How does an antibody grip a surface that mixes opposite charges with greasy patches? Our target, an archaeal winged helix-turn-helix transcriptional regulator, offers a mostly helical site where lysines and carboxylates lie among aromatic rings. Covering a charge strips away its water, a cost that a suitable partner must repay.

The target sequence is: MKDDKFLKCIVDANRRKILKFLGEGEKCVNEISEFTGIEQSLVSHHLKMLRDCGLVKGRQDGKKTMYSLSDDEIYSIIKMIEKVAYKIIKECE

The starting antibody Fv is: VH: QVQLVQSGAEVKKPGASVKVSCKASGYTFTDYAMHWVRQAPGQGLEWMGYIRPYSGSTKYNEKFKGKATMTSDTSASTAYMELSSLRSDDTAVYYCARLDFLEFIYEDYWGQGTTVTVSS VL: DIVMTQSPSTLSASVGDRVTITCKASQSVFLQFAWYQQKPGKAPKLLISDAIFLQSGVPSRFSGSGSGTEFTLTISSLQPDDFATYFCQQHNRGLLTFGQGTKLEIK

Here is the predicted structure of the unmutated complex.
């Protein structure tokens, strides 16, 4: 199921962090690595997985690939999931 | 406690420049973007752009490209916004703000504002 | 190019009234939307993030609703401390736009 693939792709905390940062617009691997603190080769691996899931797209800009969300709604979905989860956990304390 | 303390009021003539400072404390300065927002007298809020101090990368509202230059000094935990070629319609209060849109808990912190008056 | 349009521009109401302020976006901003309060001579303060999430320390009489292009701020029972100007704001793609503001006057 496509929704199962989507959910499995966003389970990883690093991939969610990348998706949220792309909510600011196009970024290259170096910018994502600097913001997330994730090593560049691992960022590239996650971007490949996110692209395979259809969540990000790439645009060649000279020697760099610029990555963006395939749909801006993805950012809102990720933010909402995390906000609801935080609220639930805080209430269980 | 997160604090943003801005430089004092400025009075300038048309054609001059002004550089407003915003000193941050109570958090890791390089972890968050610093936004600049202006408010002309009796008017609403207008976003000017942001700087990410770690990389120095900026994003500007198109209206302010060529007018505003945003920089930072990470060793001083201070962001700067310079306005060039001042006109009377640049008269406003200028705020720096940490606006955490990328965090799952959105928090906001604002400077006290810097009044810039441009008059002949 | 996203324009945020608030209505009304000015609202007069009495303590205890239920008030609503509407903000319309010229195109979908999804849930990338916030409400701010500003009192005279002060910086703005975030009230509601992501359209519906009430900030810590904000009274529960404030609530937000909406998504996409139309958003509403509601104060269920107006208090004297609620005299202020209210701004909506979108931040889709990291580009911020504020609405023009709604001045709430208390009789």

Every structure here is predicted, and every binding outcome is inferred from those predictions rather than measured. HC and LC mark the antibody's heavy and light chains, and residues without a chain label belong to the target. Numbering is sequential along each chain. Each variant is made from the best design so far, the parent sequence, and replaces it only by scoring above it.

## Variant 1: HC Y54R

We begin with HC Y54R, at a CDR-H2 tyrosine that rests against the target's E34. The variant scores above the parent sequence, and we keep it. The arginine only grazes E34 and F35, so contacts explain little, though a positive charge may suit this acidic neighbourhood.

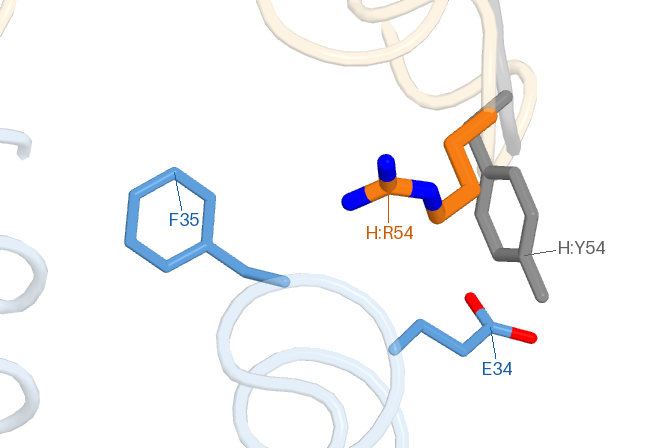
HC Y54R beside E34 and F35, with the old side chain gray, the new one orange and target residues blue. Only one of the repeated predictions is pictured each time, with dashes for its possible hydrogen bonds; the text counts only contacts that most of the models share.

## Variant 2: HC Y50D + HC L102I

HC Y50 hydrogen-bonds to E24, while HC L102 nestles against F21, E24 and F35. Mutating both leaves us about level with the parent sequence, which stays. The aspartate makes no lasting contact, but the isoleucine keeps those three neighbours and adds K20. Gains may offset losses.

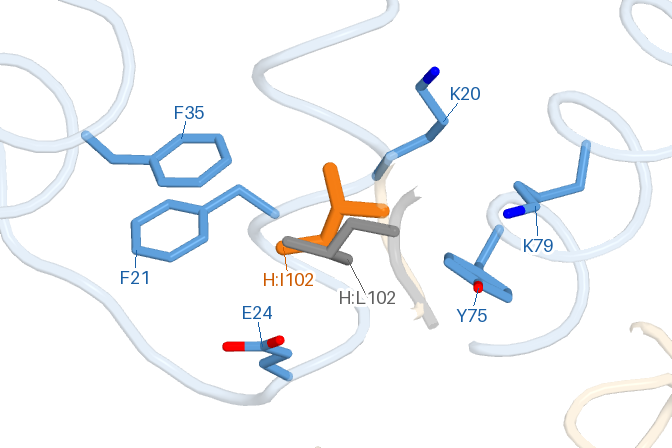
HC L102I among target K20, F21, E24 and F35.

## Variant 3: LC R93H + LC G94K

In CDR-L3, LC R93 forms a salt bridge with D72 and a backbone hydrogen bond with G23, while LC G94 brushes G23 and E24. This pair of mutations scores below the parent sequence. The complex cannot be modelled reliably, so we have no contacts to explain why.

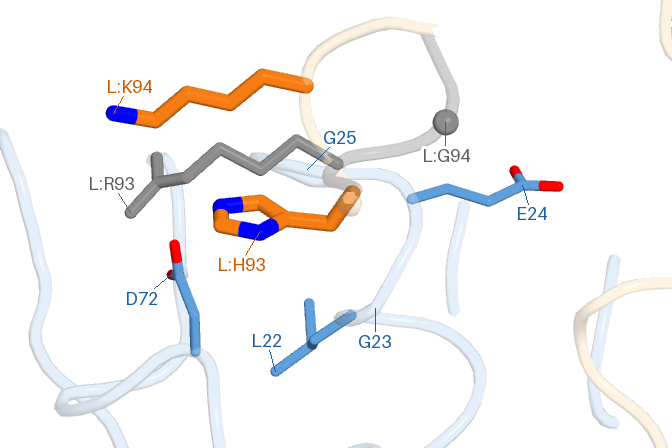
LC R93H + LC G94K near target G23, E24 and D72.

## Variant 4: HC I105V

HC I105V trims one carbon from a CDR-H3 residue that leans on Y86. The result is essentially a tie, and isoleucine stays. Valine still reaches Y86, suggesting that the extra carbon adds little.

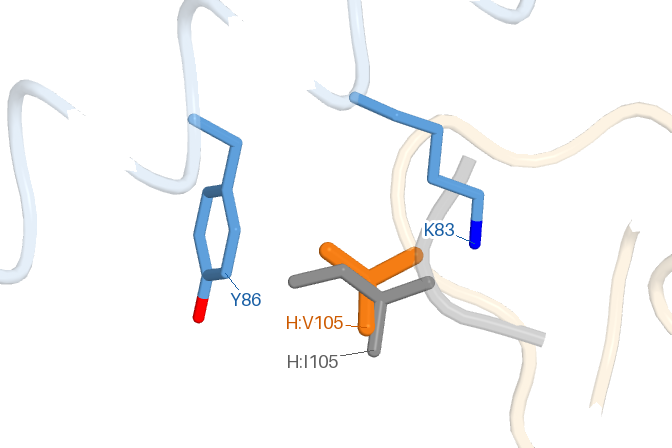
HC I105V with target K83 and Y86.

## Variant 5: LC G94R

LC G94R changes just the glycine that skims G23 and E24. It scores far below the parent sequence, with no trustworthy placement on the target. Both variants with a long, positive side chain here fare badly, so perhaps space is tight or the loop needs glycine's flexibility.

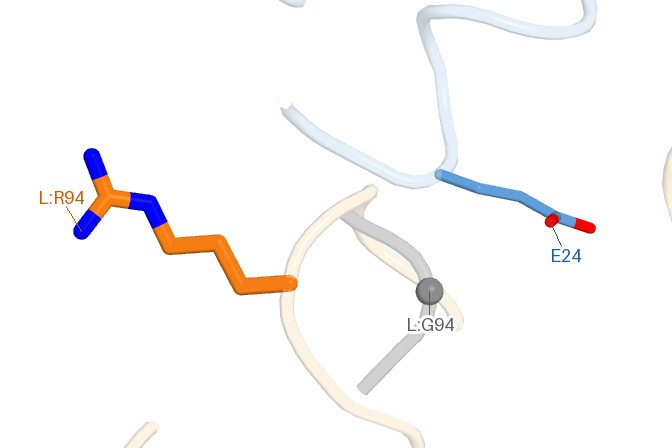
LC G94R, overlaid on the parent sequence's pose, near target E24.

## Variant 6: HC Y106D + LC N92L

HC Y106 has no consistent partner on the target, and LC N92 hydrogen-bonds to D72. Together the mutations score above the parent sequence, and both carry forward. The aspartate forms salt bridges with K79 and K83, while the leucine lies against D72. Charge pairing is a plausible reason, although this variant cannot divide the credit.

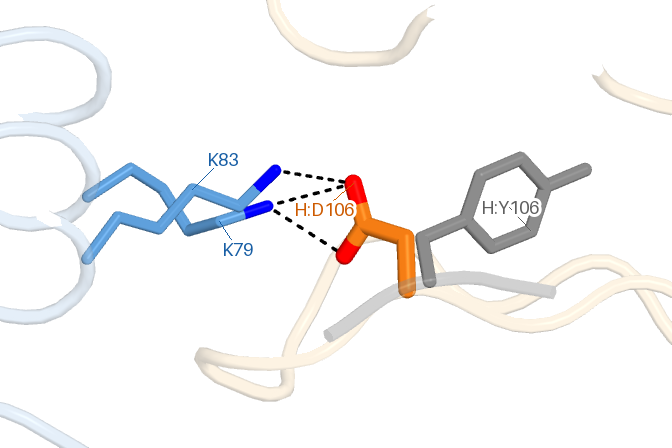
HC Y106D with target K79 and K83.

## Variant 7: HC I105V

Now HC I105V shortens the residue touching Y86 with an aspartate next door. Again it scores about even with the parent sequence and is not kept. The Y86 contact persists, so either branched side chain seems adequate.

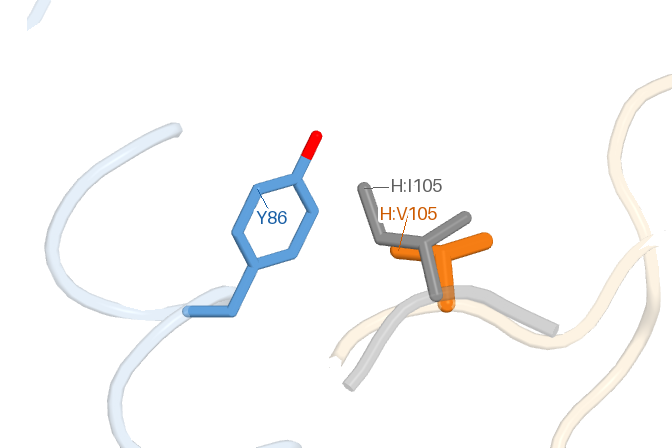
HC I105V beside target Y86.

## Variant 8: LC Q32R + LC F53Y

LC Q32 sits against Y75, and LC F53 covers M80 and K83. This variant scores above the parent sequence and takes its place. The arginine retains Y75 and hydrogen-bonds to the backbone of G23, while the tyrosine keeps the old ring's contacts. Arginine's reach may help, even as HC D106 loses its bridge to K83, but neither mutation is tested alone.

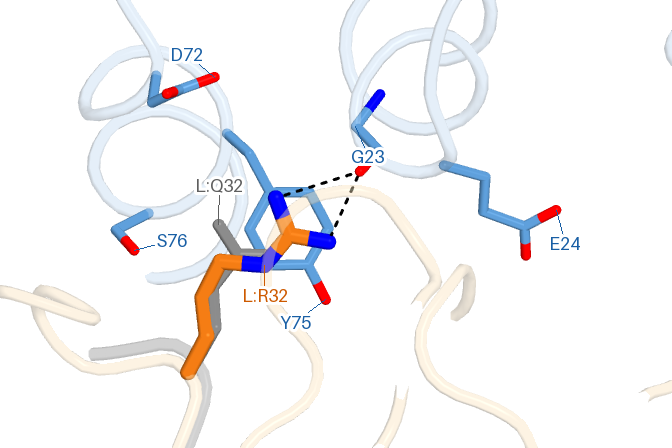
LC Q32R with target G23, D72 and Y75.

## Variant 9: LC F30N + LC L92N

LC F30 lies across D72 and E73, and LC L92 also touches D72. With asparagine at both positions, the design scores far below the parent sequence. LC N30 makes only glancing contact, and LC N92 holds nothing consistently. The likely loss is packing, since even acidic residues have carbon stems for a hydrophobic group to cover.

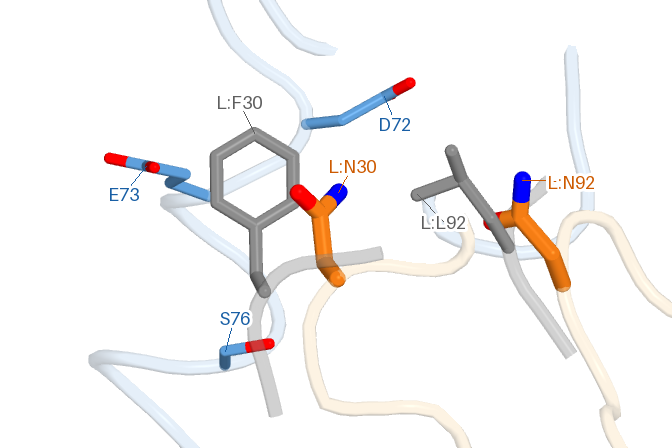
LC F30N + LC L92N near target D72, E73 and S76.

## Variant 10: HC Y50L + LC S49V

Here we replace HC Y50, with its hydrogen bond to E24, and framework residue LC S49, which scarcely reaches K83. The pair scores below the parent sequence. Leucine finds no stable contact, and valine stays peripheral. The missing hydrogen bond may matter, but variant 2 loses it without a net penalty, so the cause is uncertain.

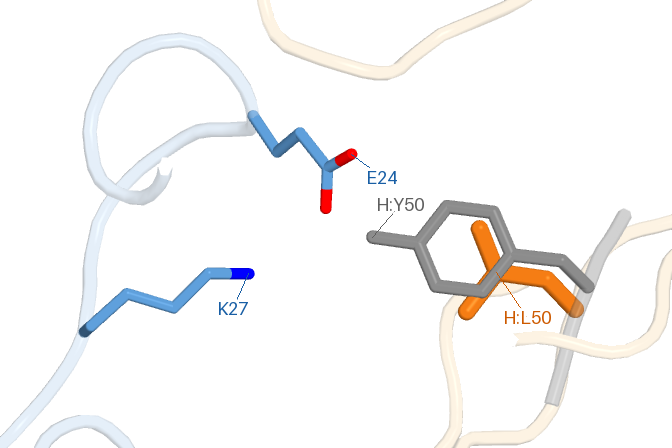
HC Y50L with target E24 and K27.

## Variant 11: HC F104P

HC F104 touches E82 and Y86, and its backbone hydrogen-bonds to K83. Proline here scores above the parent sequence and is carried forward. It retains only the E82 contact, while neighbouring HC I105 gains K83. The contacts do not explain the gain; proline may restrict CDR-H3 to a shape that fits.

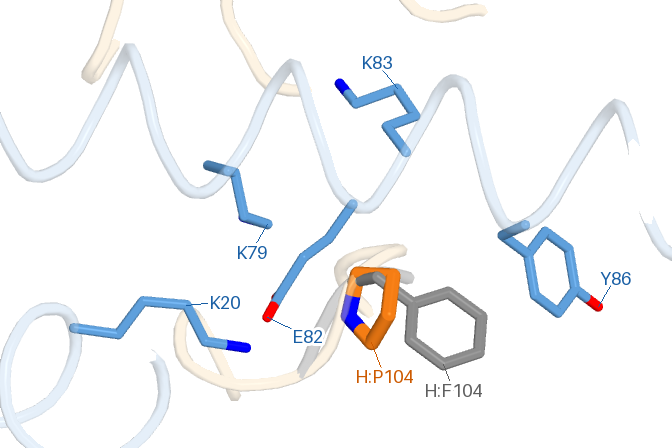
HC F104P near target E82, K83 and Y86.

## Variant 12: HC F101E + HC D106E

HC F101 hydrogen-bonds through its backbone to Y75 and K79, and HC D106 pairs with K79. Putting glutamate at both scores below the parent sequence. Those interactions all survive, leaving no obvious culprit. Losing the ring, adding a charge or lengthening the acid could each be costly.

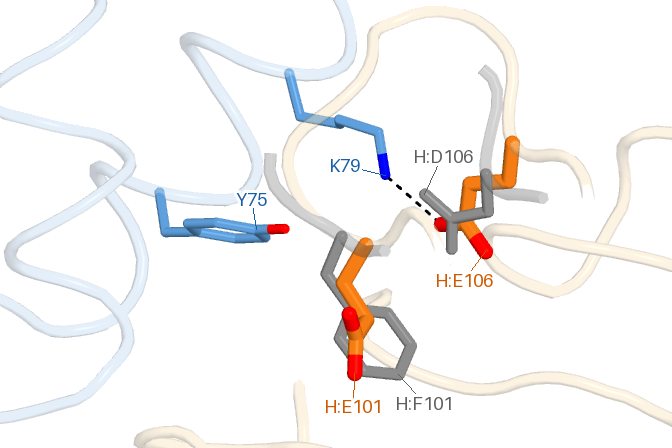
HC F101E + HC D106E with target Y75 and K79.

## Variant 13: HC D106N

HC D106N swaps the acid paired with K79 for an amide of similar size. The variant scores below the parent sequence. A neutral hydrogen bond replaces the salt bridge, and because this mutation stands alone, it suggests that the charge itself matters.

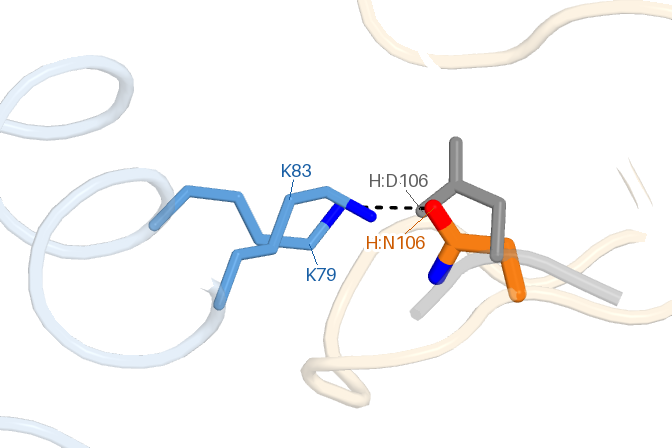
HC D106N beside target K79 and K83.

## Variant 14: HC K59H + LC D50Q

HC K59 hydrogen-bonds to the backbone of E24, while LC D50 bridges K79 and K83. The combination scores far below the parent sequence. Histidine merely brushes K27, and glutamine touches K79 without either salt bridge. Lost charge pairing probably contributes, though the heavy-chain mutation may share the blame.

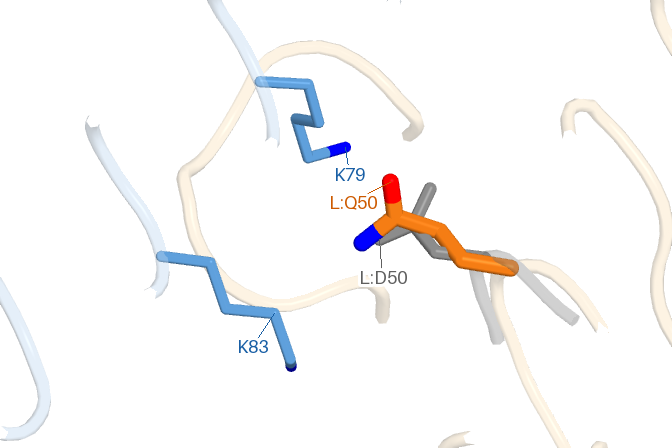
LC D50Q with target K79 and K83.

## Variant 15: HC R52V

HC R52 lies against F21 and F35 and forms a salt bridge with E24. Valine scores far below the parent sequence. It loses steady contact with the target, and hydrogen bonds from HC Y50, HC R54 and LC G94 disappear too. The arginine appears to supply both charge and packing while holding nearby contacts in place.

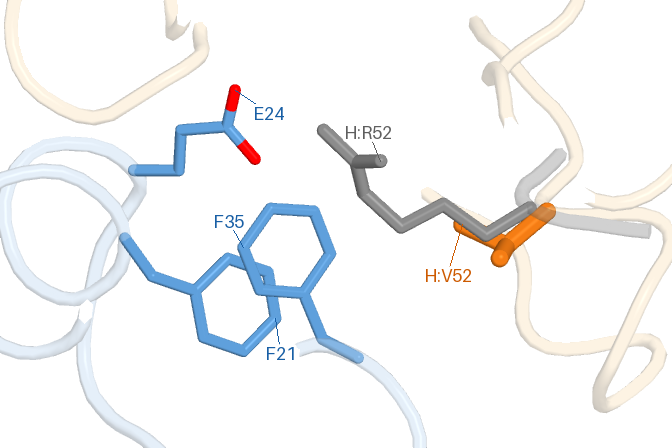
HC R52V among target F21, E24 and F35.

## Variant 16: HC Y50E + HC F101D

These mutations replace HC Y50, which hydrogen-bonds to E24, and HC F101, whose backbone engages Y75 and K79. The design scores far below the parent sequence. The backbone bonds remain, but both new carboxylates sit close to E24, making repulsion a likely reason.

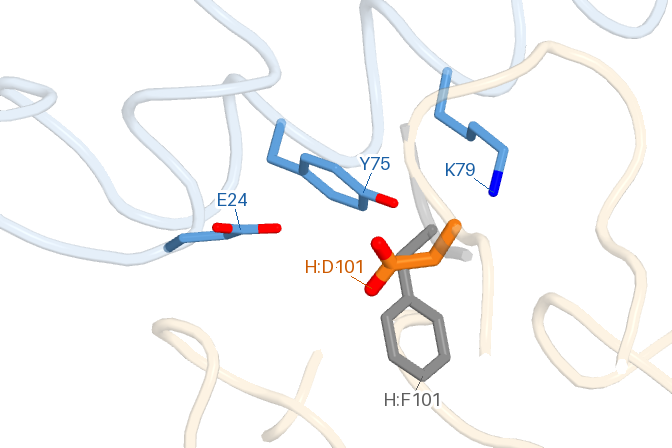
HC F101D with target E24, Y75 and K79.

## What the predictions favor

The best design is variant 11, which scores far above the start and has a confidently predicted interface. It carries HC Y54R + HC F104P + HC Y106D + LC Q32R + LC F53Y + LC N92L.

Its sequence is: VH: QVQLVQSGAEVKKPGASVKVSCKASGYTFTDYAMHWVRQAPGQGLEWMGYIRPRSGSTKYNEKFKGKATMTSDTSASTAYMELSSLRSDDTAVYYCARLDFLEPIDEDYWGQGTTVTVSS VL: DIVMTQSPSTLSASVGDRVTITCKASQSVFLRFAWYQQKPGKAPKLLISDAIYLQSGVPSRFSGSGSGTEFTLTISSLQPDDFATYFCQQHLRGLLTFGQGTKLEIK

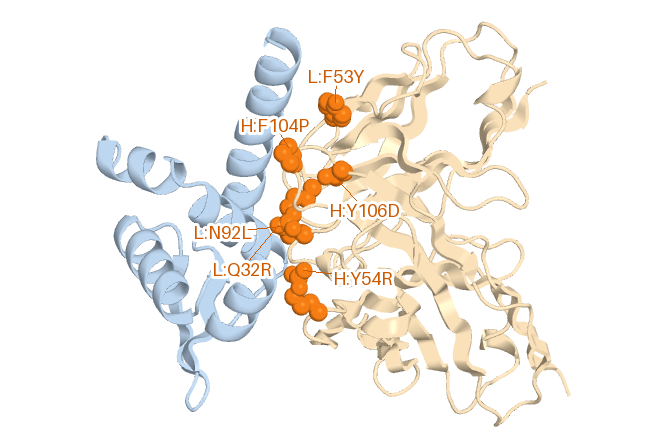
The whole final complex, with the target pale blue, the antibody pale orange and side chains that differ from the start as orange spheres.

The predictions favor matching charge patch by patch. Around E24, F21 and F35, they favor arginine at HC 52, supported by hydrogen bonds from HC Y50 and HC K59, a branched hydrophobic residue at HC 102, and arginine at HC 54 near E34. Facing K79 and K83, they favor aspartates at HC 106 and LC 50.

Around D72 and E73, the preferred design combines hydrophobic side chains at LC 30 and LC 92 with a salt bridge from LC R93, while LC R32 spans G23 and Y75. Near E82 and Y86, proline is favored at HC 104, and isoleucine or valine serves at HC 105.

For predicted binding, the things to avoid are acids crowding E24, neutral replacements for the aspartates facing the lysines, and a short side chain at HC 52. The predictions also disfavor small polar residues at LC 30 and LC 92 together, and long, positive side chains in place of LC G94.